# Substitutions in a minibinder against an XRE family regulator

The target is an XRE family transcriptional regulator from Hyphomicrobiales.

Target sequence: MLHVTEEPIHPGCVLFDDFIADFGLTFDQVAADTGIERAALDGLQYGHGAITAEIALRLARYFSTTPEFWLNLQRTYDLALASKTATGIDQIRPVAAA

Starting binder sequence: SIVVKRKKRKLKHWLSNVVASYEEGQVSEEFKNEVMDVYDEILAISDEDLELVNEKIKELIRIFKKYGTVLDHIIPLLERLLAQN

Computed backbone of the complex, before any changes:
Amino acid sequence: MLHVTEEPIHPGCVLFDDFIADFGLTFDQVAADTGIERAALDGLQYGHGAITAEIALRLARYFSTTPEFWLNLQRTYDLALASKTATGIDQIRPVAAA
Amino acid sequence: SIVVKRKKRKLKHWLSNVVASYEEGQVSEEFKNEVMDVYDEILAISDEDLELVNEKIKELIRIFKKYGTVLDHIIPLLERLLAQN
Repeated sequence: MLHVTEEPIHPGCVLFDDFIADFGLTFDQVAADTGIERAALDGLQYGHGAITAEIALRLARYFSTTPEFWLNLQRTYDLALASKTATGIDQIRPVAAA
Repeated sequence: SIVVKRKKRKLKHWLSNVVASYEEGQVSEEFKNEVMDVYDEILAISDEDLELVNEKIKELIRIFKKYGTVLDHIIPLLERLLAQN
């Protein structure tokens, strides 16, 4: 039984609340140490933008996670958001099995 | 307490990767079930019972170490969480 059926969290919130703030880091330190553009980090903090594959690789190296840790958070967020905002999905008929 | 609520919130975010990794075939069903069973127990614990929540976090650490998965990077996060009192 899944326990993550609530409103999805943007992966940027996990990055900032559970890693950057929790480790006592500044945005400038993280940008300098990872090579991620400061503007991209600022966007992620406010729930804008996405953790791209390259950002996931950099964060994984820096915080000693897997890249998949970040990409899974992004995937979950993307699906939840699309499920709430997309229209017409229910009108698509599944293809008939041959 | 605020501390227990924060621990529960962080666990929610981190352990969502256990379910995702199981769905991707990266970890066993047994591992996923053991982790999520303990997580369910943590959610049922009173927010005022820090000691019992910490006991269950120790149990999570033991489960992660027992299986040795691609999610082993979560172990240090759990250890830091345990120390936050």

All structures and outcomes below are computed predictions, not measurements, and real binding may differ.

## 1. R80→K

The binder substitution R80→K is predicted to be deleterious relative to the starting design. On helix 4, R80 hydrogen-bonds to the backbone of target D22 and lies against target F23, whereas the lysine cannot be placed reliably. Both are positively charged, so arginine's flat guanidinium group probably offers something that charge alone does not. R80 stays.

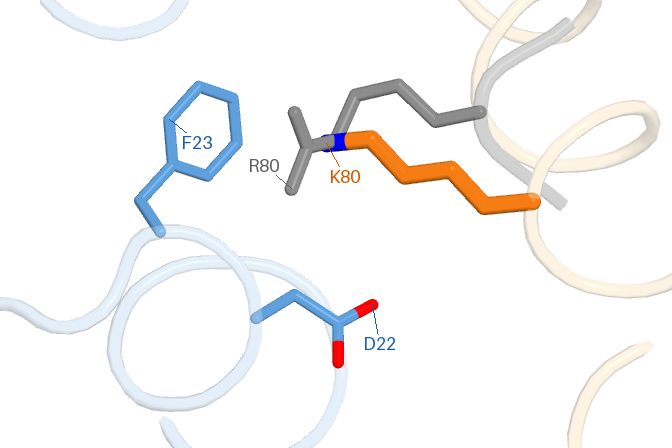
R80→K beside target D22 and F23, with the old side chain in gray, the new one in orange and target residues in blue. Only one of the repeated predictions is pictured each time, with dashes for its possible hydrogen bonds; the description keeps to bonds found in a majority of the models.

## 2. K12→H/S21→Y

The double mutant K12→H/S21→Y, in helix 1, is predicted to be neutral. Binder position 12 trades a salt bridge with target E6 for a glancing contact with target L2. Binder S21 only grazes target N72, while the larger tyrosine rests against target E68.

Target F69 gains contact with binder W14 but loses its contact with binder H73 and its backbone hydrogen bond to binder N17. These gains and losses may cancel, and neither substitution is kept.

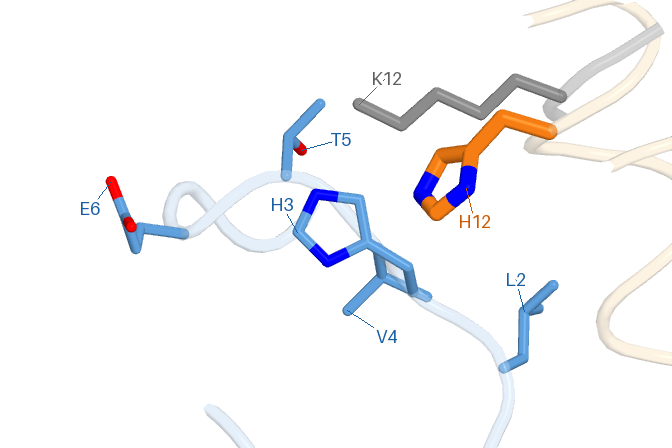
K12→H with target residues L2 through E6.

## 3. H73→L

H73→L is computed to be unfavorable. The binder's histidine, on helix 4, sits against target T65 and F69, while the leucine's position is uncertain. A purely hydrophobic side chain may be a poor match for a patch that combines an aromatic ring with a polar loop.

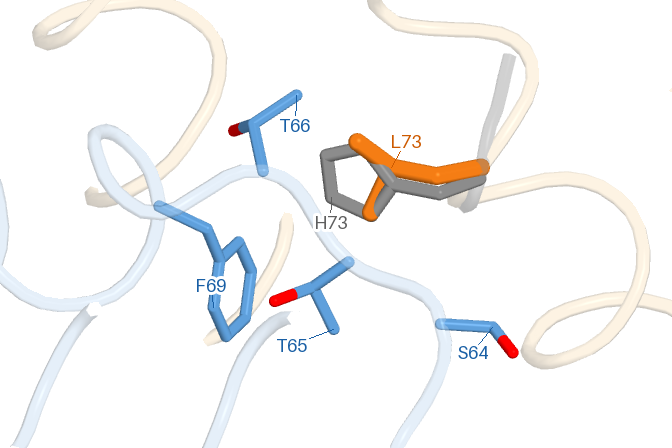
H73→L laid onto the earlier design's pose, with target S64, T65, T66 and F69.

## 4. H73→N

At the same position, H73→N is also predicted to be deleterious. Histidine's contacts with target T65 and F69 give way to an asparagine with no dependable placement. Polarity alone therefore seems insufficient, and shape may matter too. The starting sequence remains the best design so far.

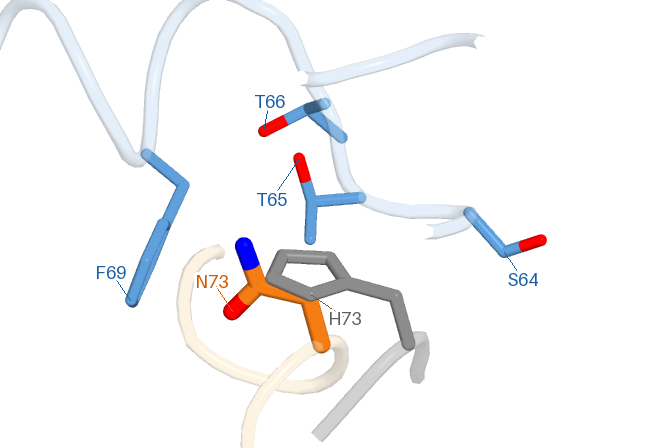
H73→N near target S64, T65, T66 and F69.

## 5. S16→I/Q26→K

Together, S16→I/Q26→K are predicted to be strongly beneficial. On binder helix 1, the small, polar S16 scarcely reaches target L73, but isoleucine nestles against target L73 and T76. Binder position 26, in a loop, only brushes target E68 both before and after. Elsewhere, binder R9 gains a salt bridge with target D18, and binder H73 a hydrogen bond to target T66.

Burial of nonpolar surface by I16 is a plausible explanation, although neither substitution is tested alone. Both are carried forward in the best design so far.

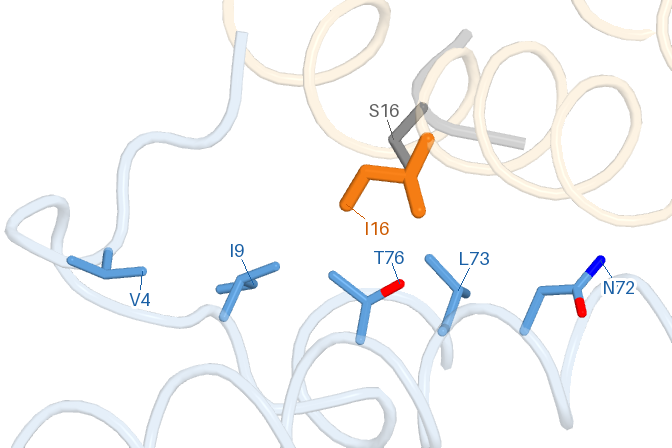
S16→I among target V4, I9, N72, L73 and T76.

## 6. R9→M/L77→P

R9→M/L77→P is computed to be highly unfavorable. Binder R9, on helix 1, forms salt bridges with target D17 and D18, and binder L77, on helix 4, lies against target F19. Neither replacement is positioned with confidence. Methionine has no charge to offer the aspartates, and proline tends to break helices, so either could be responsible. The pair is discarded.

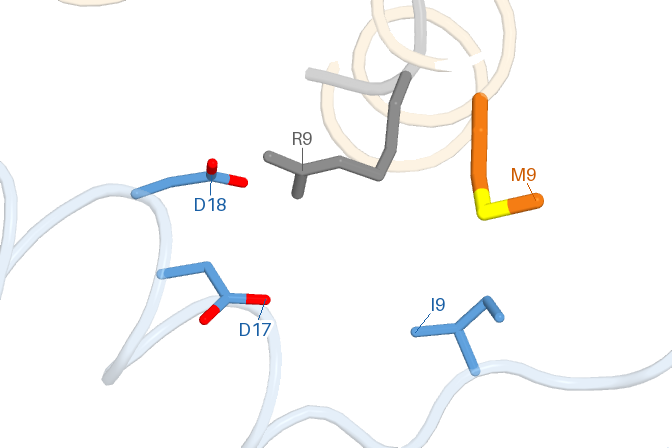
R9→M with target I9, D17 and D18.

## 7. K12→R

The prediction for K12→R is beneficial. In the best design so far, binder K12 makes only marginal contact with target E6. Arginine hydrogen-bonds to target T5 and the backbone of target E7, and leans on target I9. Its longer reach and extra donor groups probably suit this loop, outweighing the loss of the hydrogen bond between binder H73 and target T66. R12 is kept.

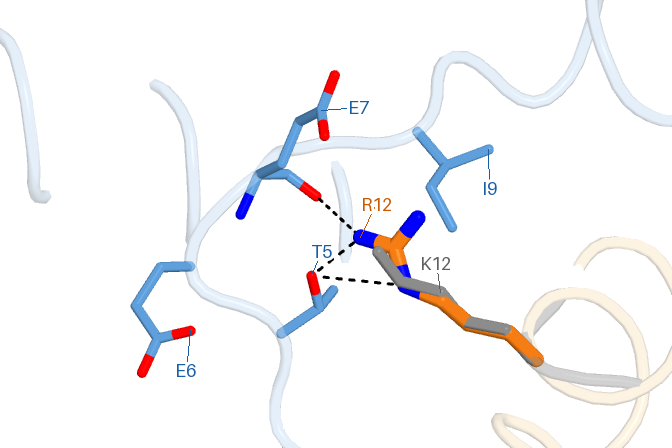
K12→R alongside target T5, E6, E7 and I9.

## 8. E24→Q

E24→Q, on helix 1, is computed to be favorable. The glutamate's salt bridge with target R75 gives way to a hydrogen bond from glutamine to target N72. Neighboring binder E23 takes over the bridge to R75, while binder R9 loses its bridge to target D18. The benefit may come from giving adjacent side chains separate partners. Q24 joins the best design so far.

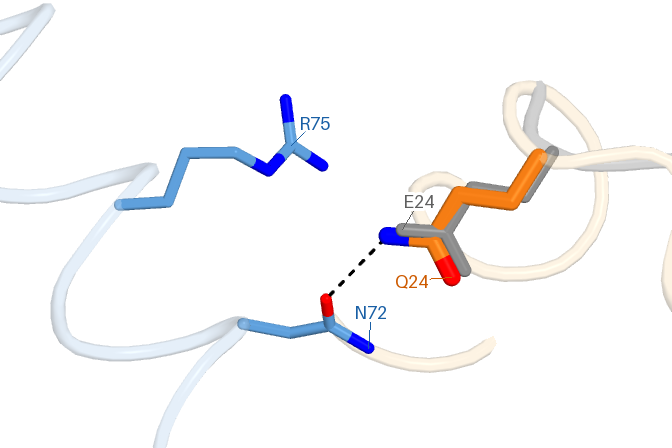
E24→Q with target N72 and R75.

## 9. E23→F

E23→F is predicted to be strongly deleterious. Phenylalanine at this helix 1 position contacts target M1, but the salt bridge with target R75 is gone. A nonpolar contact at the end of the target chain is apparently a poor exchange for a polar partner to that arginine.

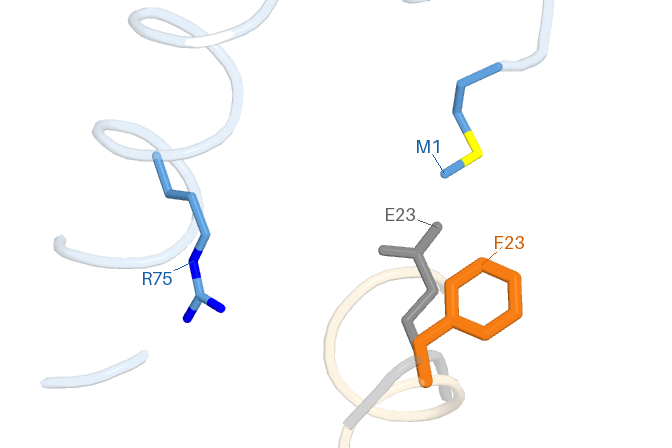
E23→F with target M1 and R75.

## 10. N17→F

A large unfavorable effect is computed for N17→F. From binder helix 1, N17 fits against target F69 and hydrogen-bonds both to that residue's backbone and to target N72. Phenylalanine finds no well-defined position. Its ring cannot make those bonds and may be too bulky for the space.

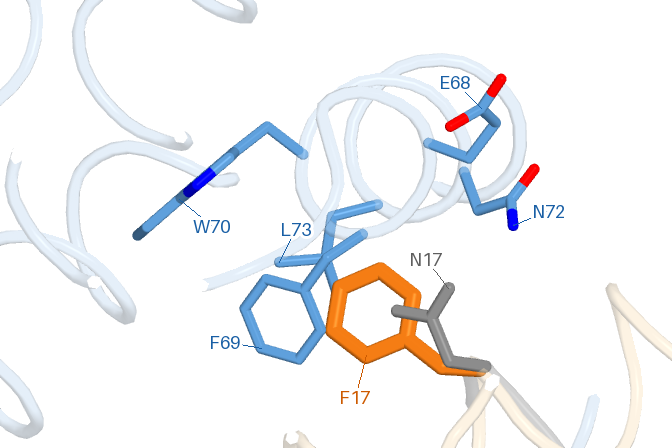
N17→F laid onto the earlier design's pose, with target E68, F69, W70, N72 and L73.

## 11. E23→Q

The mutant E23→Q is predicted to be neutral. Glutamine replaces the salt bridge to target R75 with a hydrogen bond to the same residue. Taken with the phenylalanine mutant, this suggests that binder position 23 needs to engage R75 but need not be charged. E23 is retained.

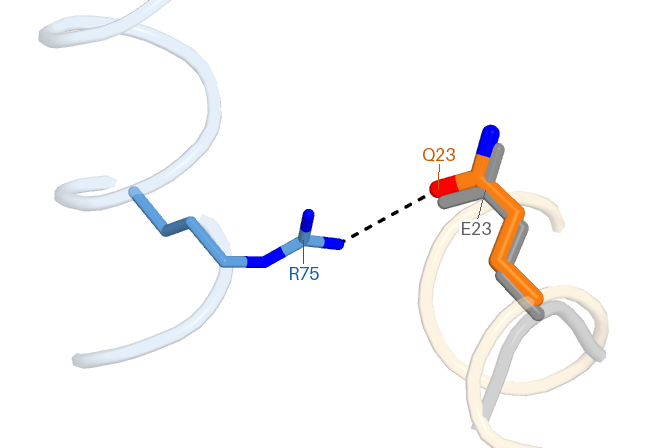
E23→Q beside target R75.

## 12. L15→P

L15→P is computed to be very unfavorable. Binder L15 has no consistent target contact, and proline merely skims target L2. Yet binder W14 loses its hydrogen bond to target D18, binder E23 its salt bridge with target R75, and binder R80 its bond to the backbone of target D22. Proline lacks the backbone NH that a helix relies on, so distortion of helix 1 could explain these scattered losses.

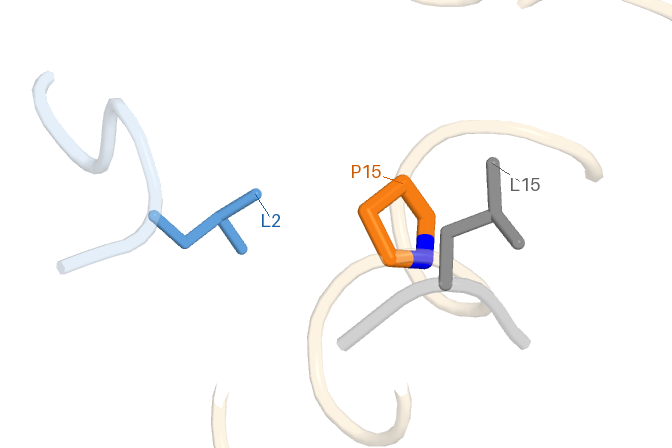
L15→P near target L2.

## 13. S21→P

For S21→P, the predicted effect is severely deleterious. Both residues touch target N72 only lightly, but binder I16 loses its contact with target L73. Tyrosine is tolerated here in an earlier double mutant, which points to proline's effect on the helix 1 backbone as the likely cause.

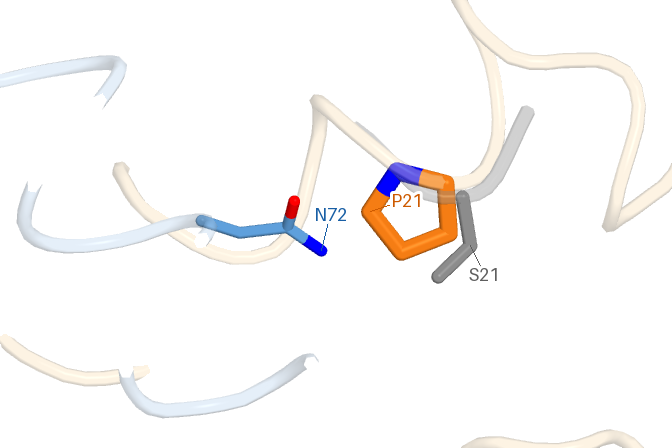
S21→P near target N72.

## 14. H73→T

H73→T is predicted to be neutral. Histidine's close fit with target T65 and F69 becomes light contact with target S64, T65 and T66, while binder L77 picks up target F69. That compensation may explain why threonine is tolerated where leucine and asparagine are not, though those mutants come from an earlier design. H73 stays.

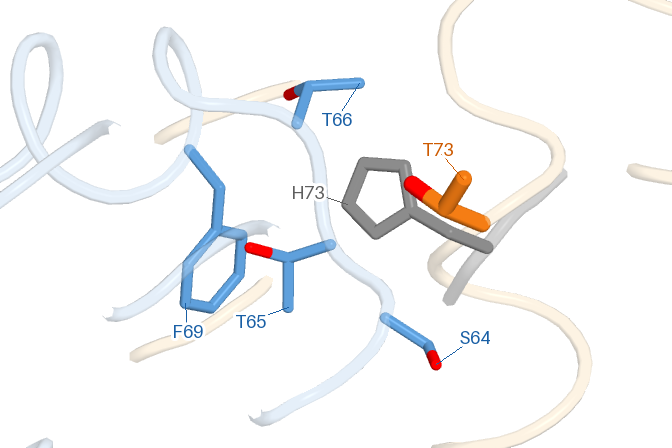
H73→T with target S64, T65, T66 and F69.

## 15. H13→L

On helix 1, H13→L is computed to be strongly unfavorable. Binder H13 lies against target I9, V14 and D18, and hydrogen-bonds to D18. Leucine preserves only the contacts with I9 and V14. Binder K10 gains a salt bridge with target D18, but this apparently cannot replace a side chain that serves nonpolar and acidic neighbors at once.

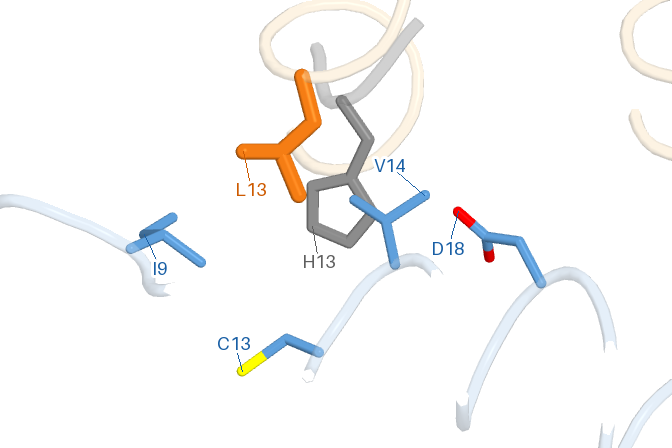
H13→L among target I9, C13, V14 and D18.

## 16. D40→N

A neutral outcome is predicted for D40→N. Binder D40, on helix 2, has no persistent partner on the target, and asparagine only just reaches target M1. The negative charge seems dispensable at this peripheral site, and the substitution is not adopted.

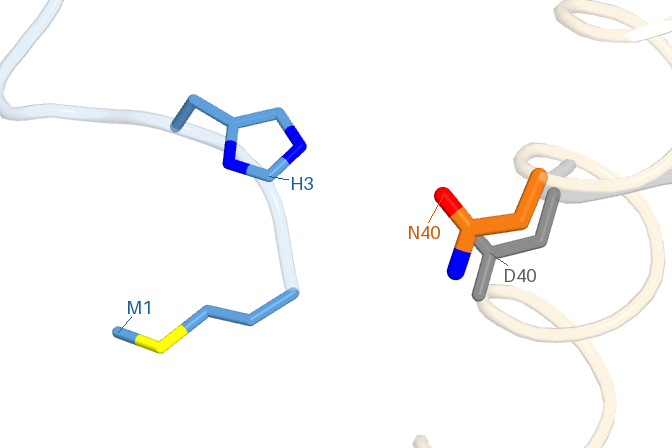
D40→N with target M1 and H3.

## 17. H13→R

H13→R is predicted to be deleterious. Arginine keeps the contacts with target I9 and V14, and exchanges histidine's close fit and hydrogen bond at target D18 for salt bridges with target D17 and D18. Binder R9, however, loses its own bridge to D17. The two arginines may compete for one acidic patch, so a new salt bridge need not be a net gain.

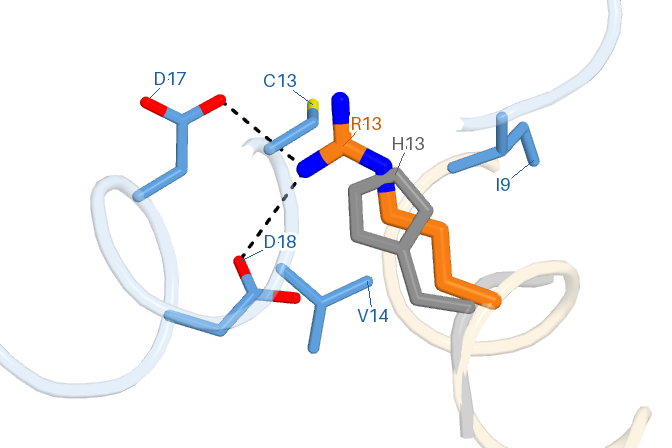
H13→R among target I9, C13, V14, D17 and D18.

## 18. H73→W/L77→V

The helix 4 pair H73→W/L77→V is computed to be highly unfavorable. Tryptophan retains contact with target T65 and F69 and adds target T66, while the shorter valine loses leucine's contact with target F19. Binder R80 also loses its hydrogen bond to the backbone of target D22. The bulky ring might shift the helix, or valine might leave a gap; this mutant cannot separate the two.

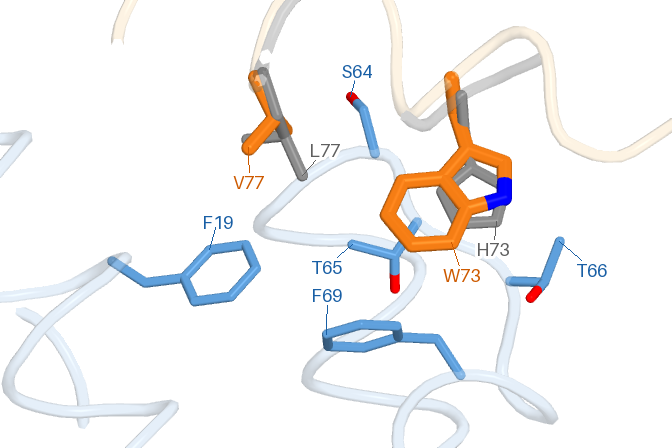
H73→W/L77→V with target F19, S64, T65, T66 and F69.

## 19. D40→T

D40→T is predicted to be deleterious. Neither residue makes lasting contact with the target, so the contacts do not explain the result. Threonine's branching near the backbone might suit helix 2 less well than aspartate or asparagine.

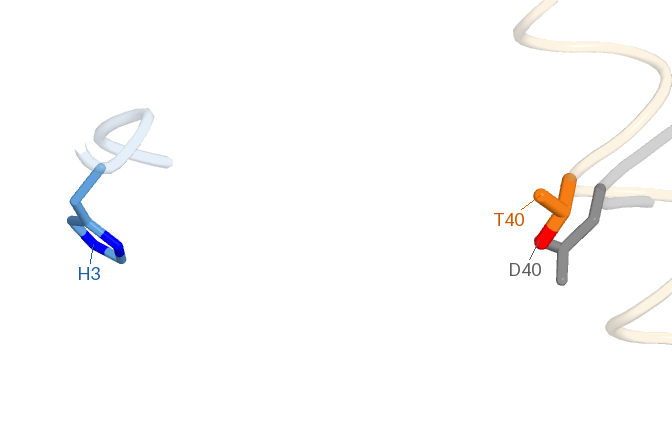
D40→T with target H3.

## The best design and what the target favors

The best design overall carries K12→R/S16→I/E24→Q/Q26→K and is computed to be far more favorable than the start, with a confidently predicted interface.

Final binder sequence: SIVVKRKKRKLRHWLINVVASYEQGKVSEEFKNEVMDVYDEILAISDEDLELVNEKIKELIRIFKKYGTVLDHIIPLLERLLAQN

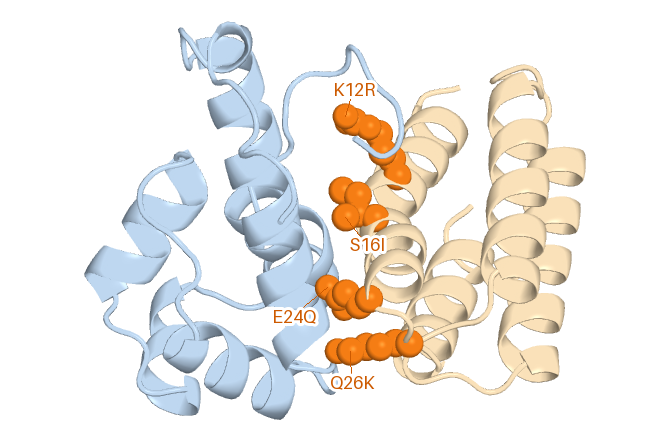
The whole final complex, with the target in pale blue, the binder in pale orange and side chains that differ from the start as orange spheres.

The predictions favor an interface carried by binder helices 1 and 4. Early in helix 1, they favor basic and hydrogen-bonding side chains: binder R9, K10 and W14 meet the acidic patch of target D17, D18 and D22, and binder R12 reaches the backbone of target E7. Histidine is preferred at binder position 13, where it combines nonpolar contact with a hydrogen bond.

Further along, the favored design places hydrophobic I16, introduced together with K26, against target L2, L73 and T76. Amides at binder positions 17 and 24 bond to target N72, and either glutamate or glutamine at 23 partners target R75. On helix 4, the predictions favor histidine or threonine at 73, leucine at 77 against target F19, and arginine at 80 against target D22 and F23.

They disfavor proline in the interface helices, even at positions with little target contact, as well as hydrophobic replacements at binder positions 13, 17 and 23, and an added charge that takes a neighbor's salt-bridge partner.